Student: The target is a DUF1496 domain-containing protein from Dickeya: MKIRAMVWWILILFPAVTWADYRECNIANGQVISCGPWFQGSAPILQNGEYRKCTIANGRVTFCATWYQGSTVVLKEGAYRECNIANGRVTFCGKWYQGKAVVNTLN

The starting antibody Fv, numbered sequentially along each chain, is: VH: QVQLVQSGAEVKKPGASVKVSCKASGYTISRYSLSWVRQAPGQGLEWMGWINPYVDDTSYNQKLQGRVTMTTDTSTSTAYMELRSLRSDDTAVYYCARGNRLTPALLVYWGQGTLVTVSS VL: DIVMTQSPDSLAVSLGERATINCKSSQSLLGSGSSINFLTWYQQKPGQPPKLLIYWASKRQSGVPDRFSGSGSGTDFTLTISSLQAEDVAVYYCQSFYEGSITFGQGTKLEIK

Co-folded model of the target and the binder:
């Protein structure tokens, strides 16, 4: 008999779980064309409207530091683009991106 | 199953605005981009733009520059497209259309269309 | 801006015969460093919204009959219906995705001869 999740779910998972499935994906002309296994490592991730350097284990964010500074790949104006980030916020985006990027494949 | 249900037909005069709604069901509206596409009678398809509510991003067709606004209301699962300063050549059927999560330009799901007639 | 040009504007084909529709883009739709072309084909039957048929130039969408195929690369693309059926009477549109924008071709009307 399977354990009824109702009793345990009320205690542990309501409603703080942010569903994410971060993978390294190949991008051509700003569009995802394939994705690999669950990402392991660190990447700039959008958290509550701000980019932060986050640690990701098995495709899920486990910890986020302070505001990210630098460049990262951002979905902007219908395509993945390389964008400059200052104090966690996008300041400028280039043309569509070509290469690999960490993507939330659940969203 | 994903469904996109649009508001009813409208008749407008030149210079007015129109706001077409698109109610989404079967998915979470804030997690997908939504395009708007129009088609004048007997004419081809014209992409108007899209909104991605997940990253708070919009992109509009330059030919409609300054006249179009796209929004979403997550609480009612409804997207809106407003076209201002209407002209007779804005008479068309207006569609909302949704792509796949990672390929938003592949418009798989379409609303039924909303006829907007602009006449004096 | 990208320009998408279809040919012919209309054609009539006998039942069971092959129909061929061409689409040309003013910019290459081939993804740099890949074999993927960002070209989509849609079918629109009278009184209905468009239906996605082919994506990435040659991939059939789920539920699309095997008689529909797409080919081409770069700037020149072709939709082929290998054996025309009565229900294939429609207007066919190619669509590009380029620099974050969607552009449709002008459409090709397909009729039974």
């Amino acid at each position: 008999m399977k354990i009824r999740a109702m009793v345990w779910w009320i205690l542990i998972l309501f409603p703080a779980v942010t569903w994410a499935d971060y993978r390294e994906c190949n991008i051509a002309n700003g569009q995802v064309i394939s994705c690999g296994p669950w990402f392991q490592g660190s990447a700039p991730i959008l958290q509550n409207g701000e980019y932060r350097k986050c640690t990701i284990a098995n495709g899920r964010v486990t910890f986020c530091a302070t505001w990210y500074q630098g460049s990262t790949v951002v979905l902007k104006e219908g395509a993945y683009r390389e964008c400059n980030i200052a104090n966690g916020r996008v300041t400028f985006c280039g043309k569509w991106y070509q290469g690999k990027a960490v993507v939330n494949t659940l969203n | 199953q994903v469904q996109l249900v649009q508001s009813g037909a409208e008749v407008k005069k030149p210079g007015a605005s129109v706001k077409v709604s698109c109610k989404a069901s079967g998915y979470t509206i804030s997690r997908y981009s939504l395009s708007w596409v129009r088609q004048a009678p007997g004419q081809g398809l014209e992409w108007m733009g899209w909104i991605n509510p997940y990253v708070d991003d919009t992109s509009y067709n330059q030919k409609l520059q300054g006249r179009v606004t796209m929004t979403t209301d997550t609480s009612t699962s409804t997207a809106y497209m407003e076209l201002r300063s209407l002209r007779s050549d804005d008479t068309a059927v207006y569609y909302c259309a949704r792509g796949n999560r990672l390929t938003p330009a592949l418009l798989v799901y379409w609303g039924q269309g909303t006829l907007v007639t602009v006449s004096s | 801006d990208i320009v998408m040009t279809q040919s012919p504007d209309s054609l009539a084909v006998s039942l069971g015969e092959r129909a061929t529709i061409n689409c040309k883009s003013s910019q290459s739709l081939l993804g740099s460093g890949s074999s993927i072309n960002f070209l989509t084909w849609y079918q629109q039957k009278p009184g209905q919204p468009p239906k996605l048929l082919i994506y990435w130039a040659s991939k059939r969408q789920s539920g699309v009959p095997d008689r529909f195929s797409g080919s081409g690369s770069g700037t020149d693309f072709t939709l082929t219906i290998s054996s025309l059926q009565a229900e294939d009477v429609a207007v066919y549109y190619c669509q590009s995705f380029y620099e974050g924008s969607i552009t449709f071709g002008q459409g090709t009307k397909l009729e039974i001869k």

Tutor: Every structure and binding effect here is a computational prediction rather than a measurement.

Student: What is the predicted outcome of heavy-chain S59G with light-chain L29I, S32T and G100R?

Tutor: A reduction, so the starting design stays. Heavy-chain S59 originally rests against target E77, light-chain S32 hydrogen-bonds to target N29 and Q98, and light-chain L29 and G100 only graze the target. The variant has no reliable modelled pose, so the cause is unclear.

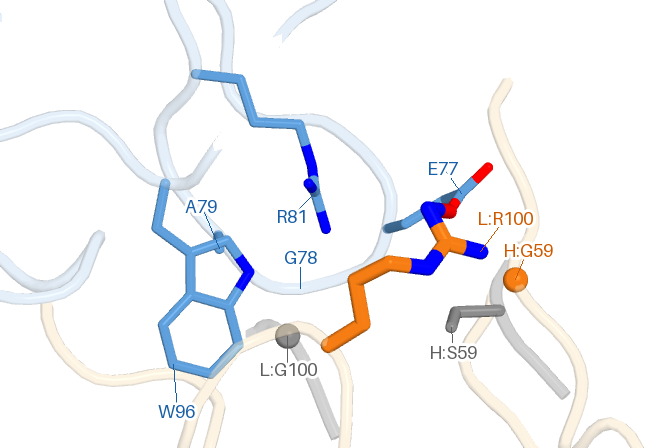
Light-chain G100R and heavy-chain S59G near target E77, G78 and R81, with old side chains gray, new ones orange and target residues blue. Here and below, any dashes link polar atoms that lie close in one sampled model; the discussion ignores those that don't recur across predictions.

Student: Is the variant with heavy-chain V55Y, D57W, R101L and T103R predicted to bind more strongly?

Tutor: Yes, and it becomes the best design so far. In CDR-H2, Y55 packs against target L46 and L75, which valine hardly reached. W57 spreads over target L75 through G78, moving a hydrogen bond from the E77 backbone to that of L75. In CDR-H3, L101 trades arginine's bond to the target L106 backbone for packing on T105 and N107, while R103 bonds to the target V32 backbone. Covering the leucines with aromatic rings plausibly helps, though no substitution is isolated.

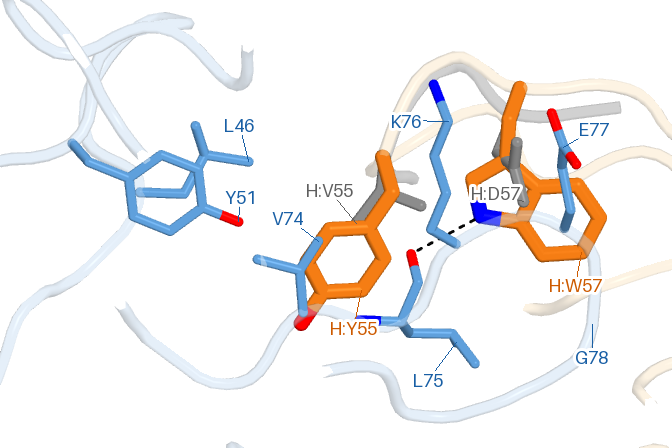
Heavy-chain D57W and V55Y beside target L46, L75, K76 and E77.

Student: Predict the direction in which light-chain S101P shifts affinity.

Tutor: Sharply upward in the prediction, and it is carried forward. Neither serine nor proline makes steady contact, so the effect appears indirect: proline may stiffen CDR-L3 and reposition its neighbors. Light-chain F97 shifts from target A79 to W96, and light-chain Y98 leaves target W96 to hydrogen-bond with N29, which light-chain L30 releases. Heavy-chain P104 also gains packing on target L75.

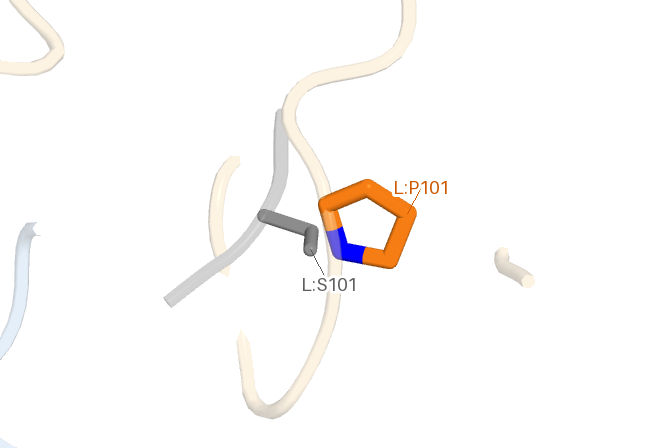
Light-chain S101P, with no target residue close enough to draw.

Student: Does heavy-chain R31Y reduce predicted binding?

Tutor: Yes, greatly, so it is dropped. Neither residue holds a steady contact from this CDR-H1 position. Elsewhere, light-chain E99 loses target W96 and light-chain F97 gains a backbone hydrogen bond to target Q31. These small changes don't explain so large a fall.

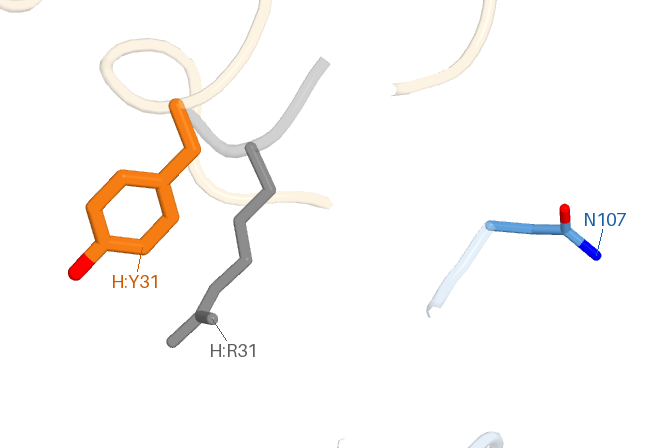
Heavy-chain R31Y near target N107.

Student: What outcome is expected from heavy-chain I29F?

Tutor: A large reduction in predicted binding. This CDR-H1 position has no steady contact before or after, but the larger ring may displace neighboring CDR-H2. Heavy-chain Y55 and W57 both lose target L75, while heavy-chain Y54 picks up target G49 and W57 picks up target V74.

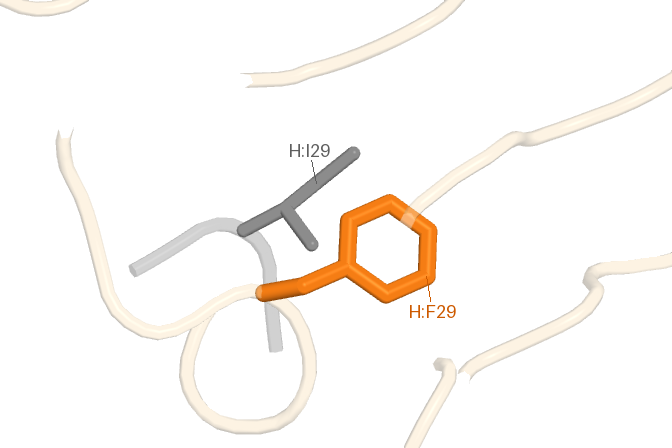
Heavy-chain I29F, with no target residue near enough to show.

Student: Do heavy-chain Y55V, W57D and T58I give a stronger predicted binder than the best design so far?

Tutor: No, a much weaker one. V55 hardly reaches target L46 and L75, and I58 loses threonine's faint touch on target E77. D57 forms a salt bridge with target K76 and bonds to the E77 backbone, but gives up tryptophan's broad coverage. An exposed charge pair seems a poor substitute for burying the leucines.

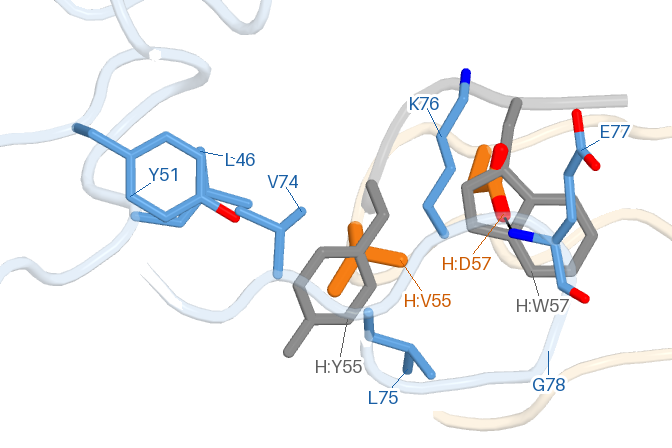
Heavy-chain W57D and Y55V beside target L46, L75, K76 and E77.

Student: Which way should affinity move with heavy-chain W50Y and R103F plus light-chain F97V?

Tutor: Steeply downward, by the prediction. Heavy-chain W50 had covered target E77 and G78, heavy-chain R103 had bonded to the target V32 backbone, and light-chain F97 had packed against target Q31, G78 and W96. Shrinking two rings and removing a hydrogen-bond donor could each hurt, but there is no dependable pose to inspect.

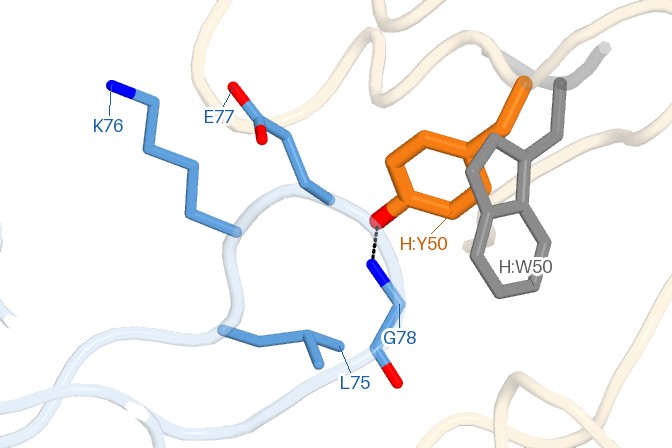
Heavy-chain W50Y near target E77 and G78.

Student: Do heavy-chain Y54D and R103K with light-chain S32E and F97N lower predicted binding?

Tutor: Yes, they lower it. Heavy-chain D54 loses tyrosine's packing and hydrogen bond at target L46, and heavy-chain K103 rests on target Q31 instead of bonding to V32. Light-chain E32 loses serine's bonds to target N29, while light-chain N97 trades the ring's packing for a backbone bond to target Q31. Heavy-chain Y55 and W57 also release target L75. New hydrogen bonds elsewhere apparently don't compensate.

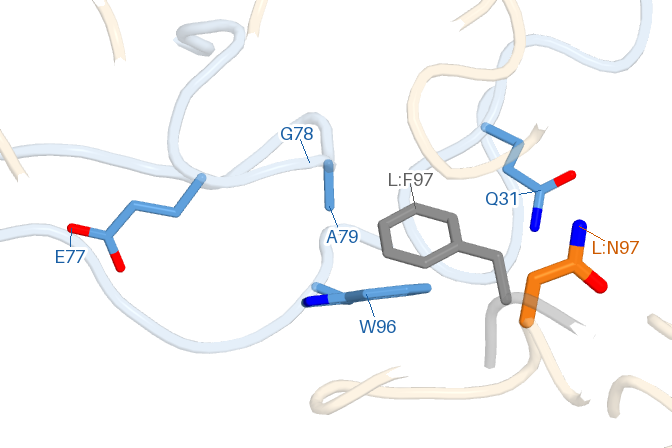
Light-chain F97N near target Q31, G78 and W96.

Student: What is the computed outcome of heavy-chain L102F and P104H with light-chain G100F?

Tutor: A large reduction. Heavy-chain L102 had fitted against target V32 and T105, heavy-chain P104 had met target L75, and light-chain G100 had skimmed target W96. Three bulkier residues may crowd the interface, but without a trustworthy pose that remains a guess.

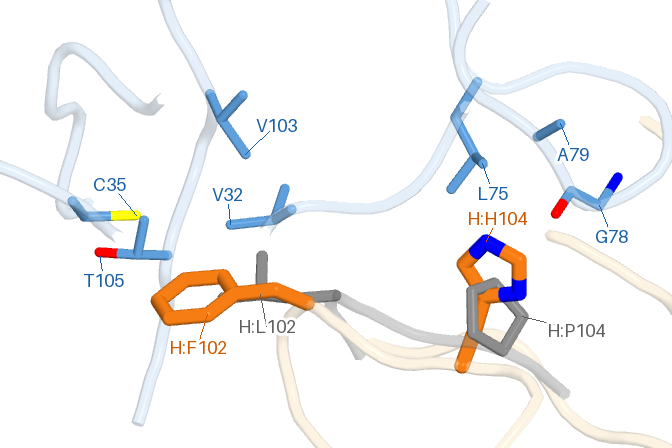
Heavy-chain L102F and P104H near target V32, L75 and T105.

Student: Is the variant with heavy-chain R31Y, P53Q and A105N expected to bind more strongly?

Tutor: Yes, and it is now the best design so far. Heavy-chain Y31 and Y32 both gain packing on target L106. Q53, like the proline, makes no steady contact, and N105 just brushes target Q31. Light-chain F97 swaps packing on target Q31 for a backbone bond, and light-chain Y98 loses its bond to target N29. Since R31Y alone fares badly, its companions may reshape the loops so that tyrosine can reach the leucine.

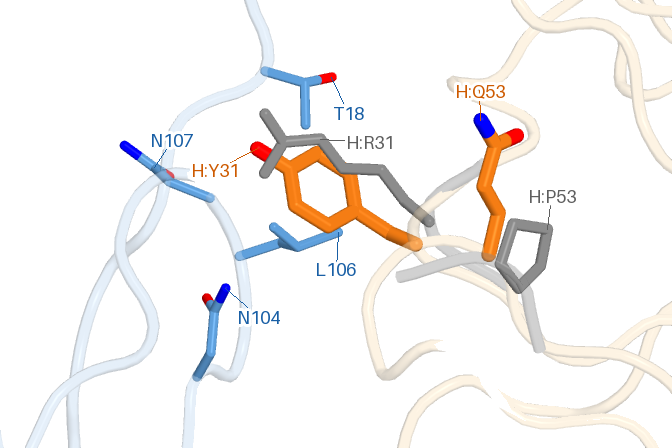
Heavy-chain R31Y and P53Q with target N104, L106 and N107.

Student: Predict the affinity shift for heavy-chain N52F, W57Y and L102M with light-chain E99Y.

Tutor: Downward; affinity likely drops. Heavy-chain F52 gains packing on target L75, heavy-chain Y57 still covers target L75 through E77, and heavy-chain M102 keeps leucine's partners. Light-chain Y99 adds hydrogen bonds to target N29 and Q98. However, heavy-chain Y31 and Y32 lose target L106, and heavy-chain L101 loses target T105, which may outweigh those gains.

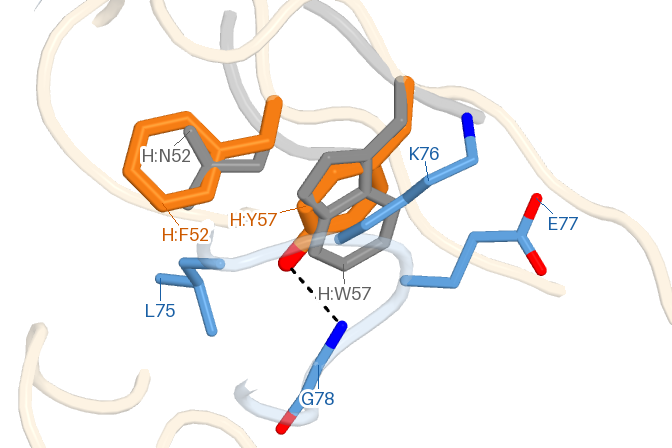
Heavy-chain W57Y and N52F beside target L75 through G78.

Student: Do heavy-chain Y32H, Y54L, W57D and R103L weaken predicted binding?

Tutor: Yes, severely. H32 keeps target L106, but L54 loses tyrosine's hold on target L46, and L103 cannot replace arginine's bond to the target V32 backbone. D57 bonds to the target E77 and G78 backbones yet abandons L75, as does heavy-chain P104. Uncovering the leucines is a plausible cause.

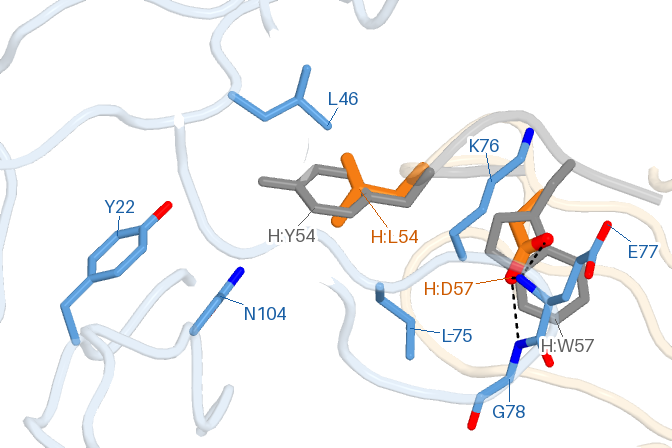
Heavy-chain W57D and Y54L with target L46, L75 and E77.

Student: What is the predicted result of light-chain G100V?

Tutor: A large reduction. Valine only grazes target E77 and W96, much as glycine grazed W96, but its neighbors suffer. Light-chain F97 leaves target G78 while gaining packing on Q31, light-chain E99 loses target W96, and light-chain S32 loses its backbone bond to target N29. CDR-L3 probably needs glycine's small size or backbone freedom here.

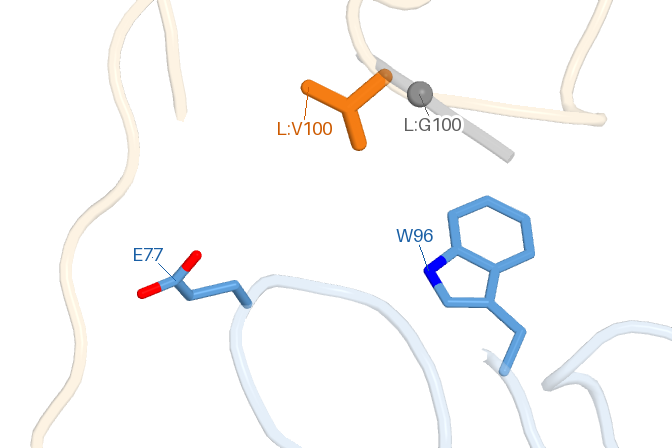
Light-chain G100V near target E77 and W96.

Student: Is the variant with heavy-chain Y31R, Y54L, W57D and L101P a stronger binder in the prediction?

Tutor: No, far weaker. R31 and P101 barely reach target L106, where tyrosine and leucine had packed. L54 still meets target L46 but lacks the hydrogen bond, and D57 again leaves target L75. Heavy-chain S59 and P104 lose target E77 and L75, respectively. Losing cover at both L75 and L106 probably matters.

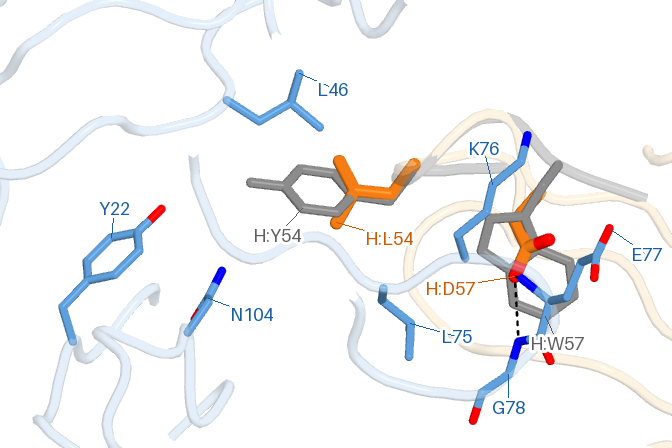
Heavy-chain W57D and Y54L beside target L46, L75 and K76.

Student: Where is affinity expected to go with heavy-chain Y55Q plus light-chain G31A and F97S?

Tutor: Far downward, in the model. Heavy-chain Q55 only skims target L46 and L75, where tyrosine had packed. Light-chain S97 keeps the backbone bond to target Q31 but loses G78 and W96, and light-chain A31, like glycine, hardly touches the target. Heavy-chain W57 also loses target L75, and heavy-chain Y31 and Y32 lose target L106. Small or polar replacements seem unable to do the rings' work.

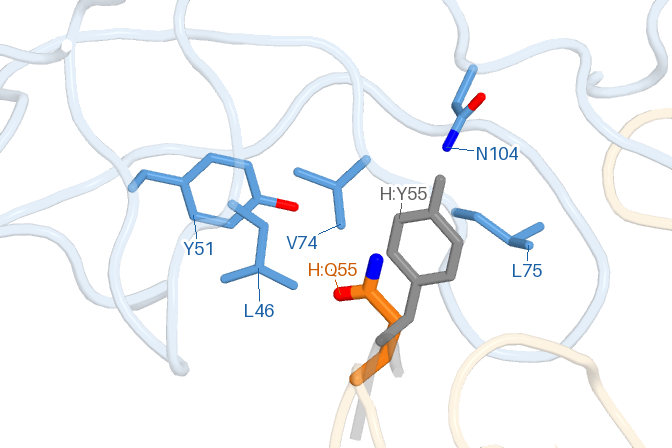
Heavy-chain Y55Q near target L46, Y51 and L75.

Student: Which design is best overall?

Tutor: The one from round ten, predicted to bind far better than the start, with a confidently modelled interface. It carries heavy-chain R31Y, P53Q, V55Y, D57W, R101L, T103R and A105N, plus light-chain S101P: VH: QVQLVQSGAEVKKPGASVKVSCKASGYTISYYSLSWVRQAPGQGLEWMGWINQYYDWTSYNQKLQGRVTMTTDTSTSTAYMELRSLRSDDTAVYYCARGNLLRPNLLVYWGQGTLVTVSS VL: DIVMTQSPDSLAVSLGERATINCKSSQSLLGSGSSINFLTWYQQKPGQPPKLLIYWASKRQSGVPDRFSGSGSGTDFTLTISSLQAEDVAVYYCQSFYEGPITFGQGTKLEIK

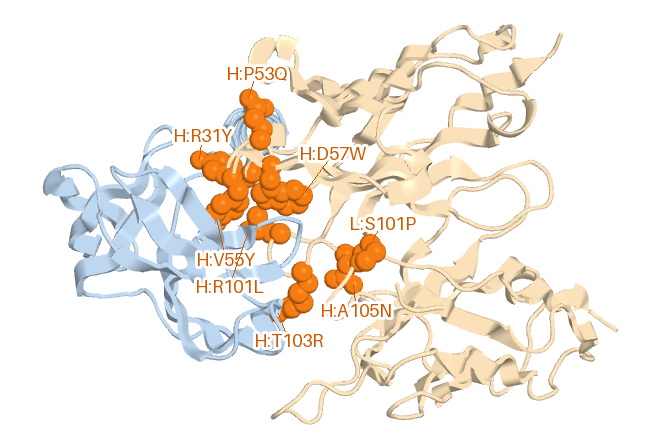
The final complex, with the target pale blue, the binder pale orange and side chains that differ from the start as orange spheres.

Student: What does this target want from a binder?

Tutor: The predictions favor broad aromatic coverage. Heavy-chain Y54, Y55 and W57 cover target L46 and L75 through G78, supported by heavy-chain W50 and P104. Heavy-chain Y31, Y32 and L101 gather around target L106, though Y31 is favored only alongside Q53 and N105. Heavy-chain L102 packs on target V32, while heavy-chain R103 donates a hydrogen bond to that residue's backbone.

On the light chain, they favor aromatic F97 against target G78 and W96, and small, polar S32 bonding to target N29. Light-chain I36, F38 and W56 supply nonpolar packing along target A28 to I33, although none is varied. The clearest single-substitution evidence supports light-chain G100 and P101, which probably shape their loop.

The predictions disfavor added bulk at heavy-chain 29 or light-chain 100, combinations that put aspartate at heavy-chain 57, and trading ring packing for polar contacts. Most of these preferences come from grouped substitutions, so individual contributions remain uncertain.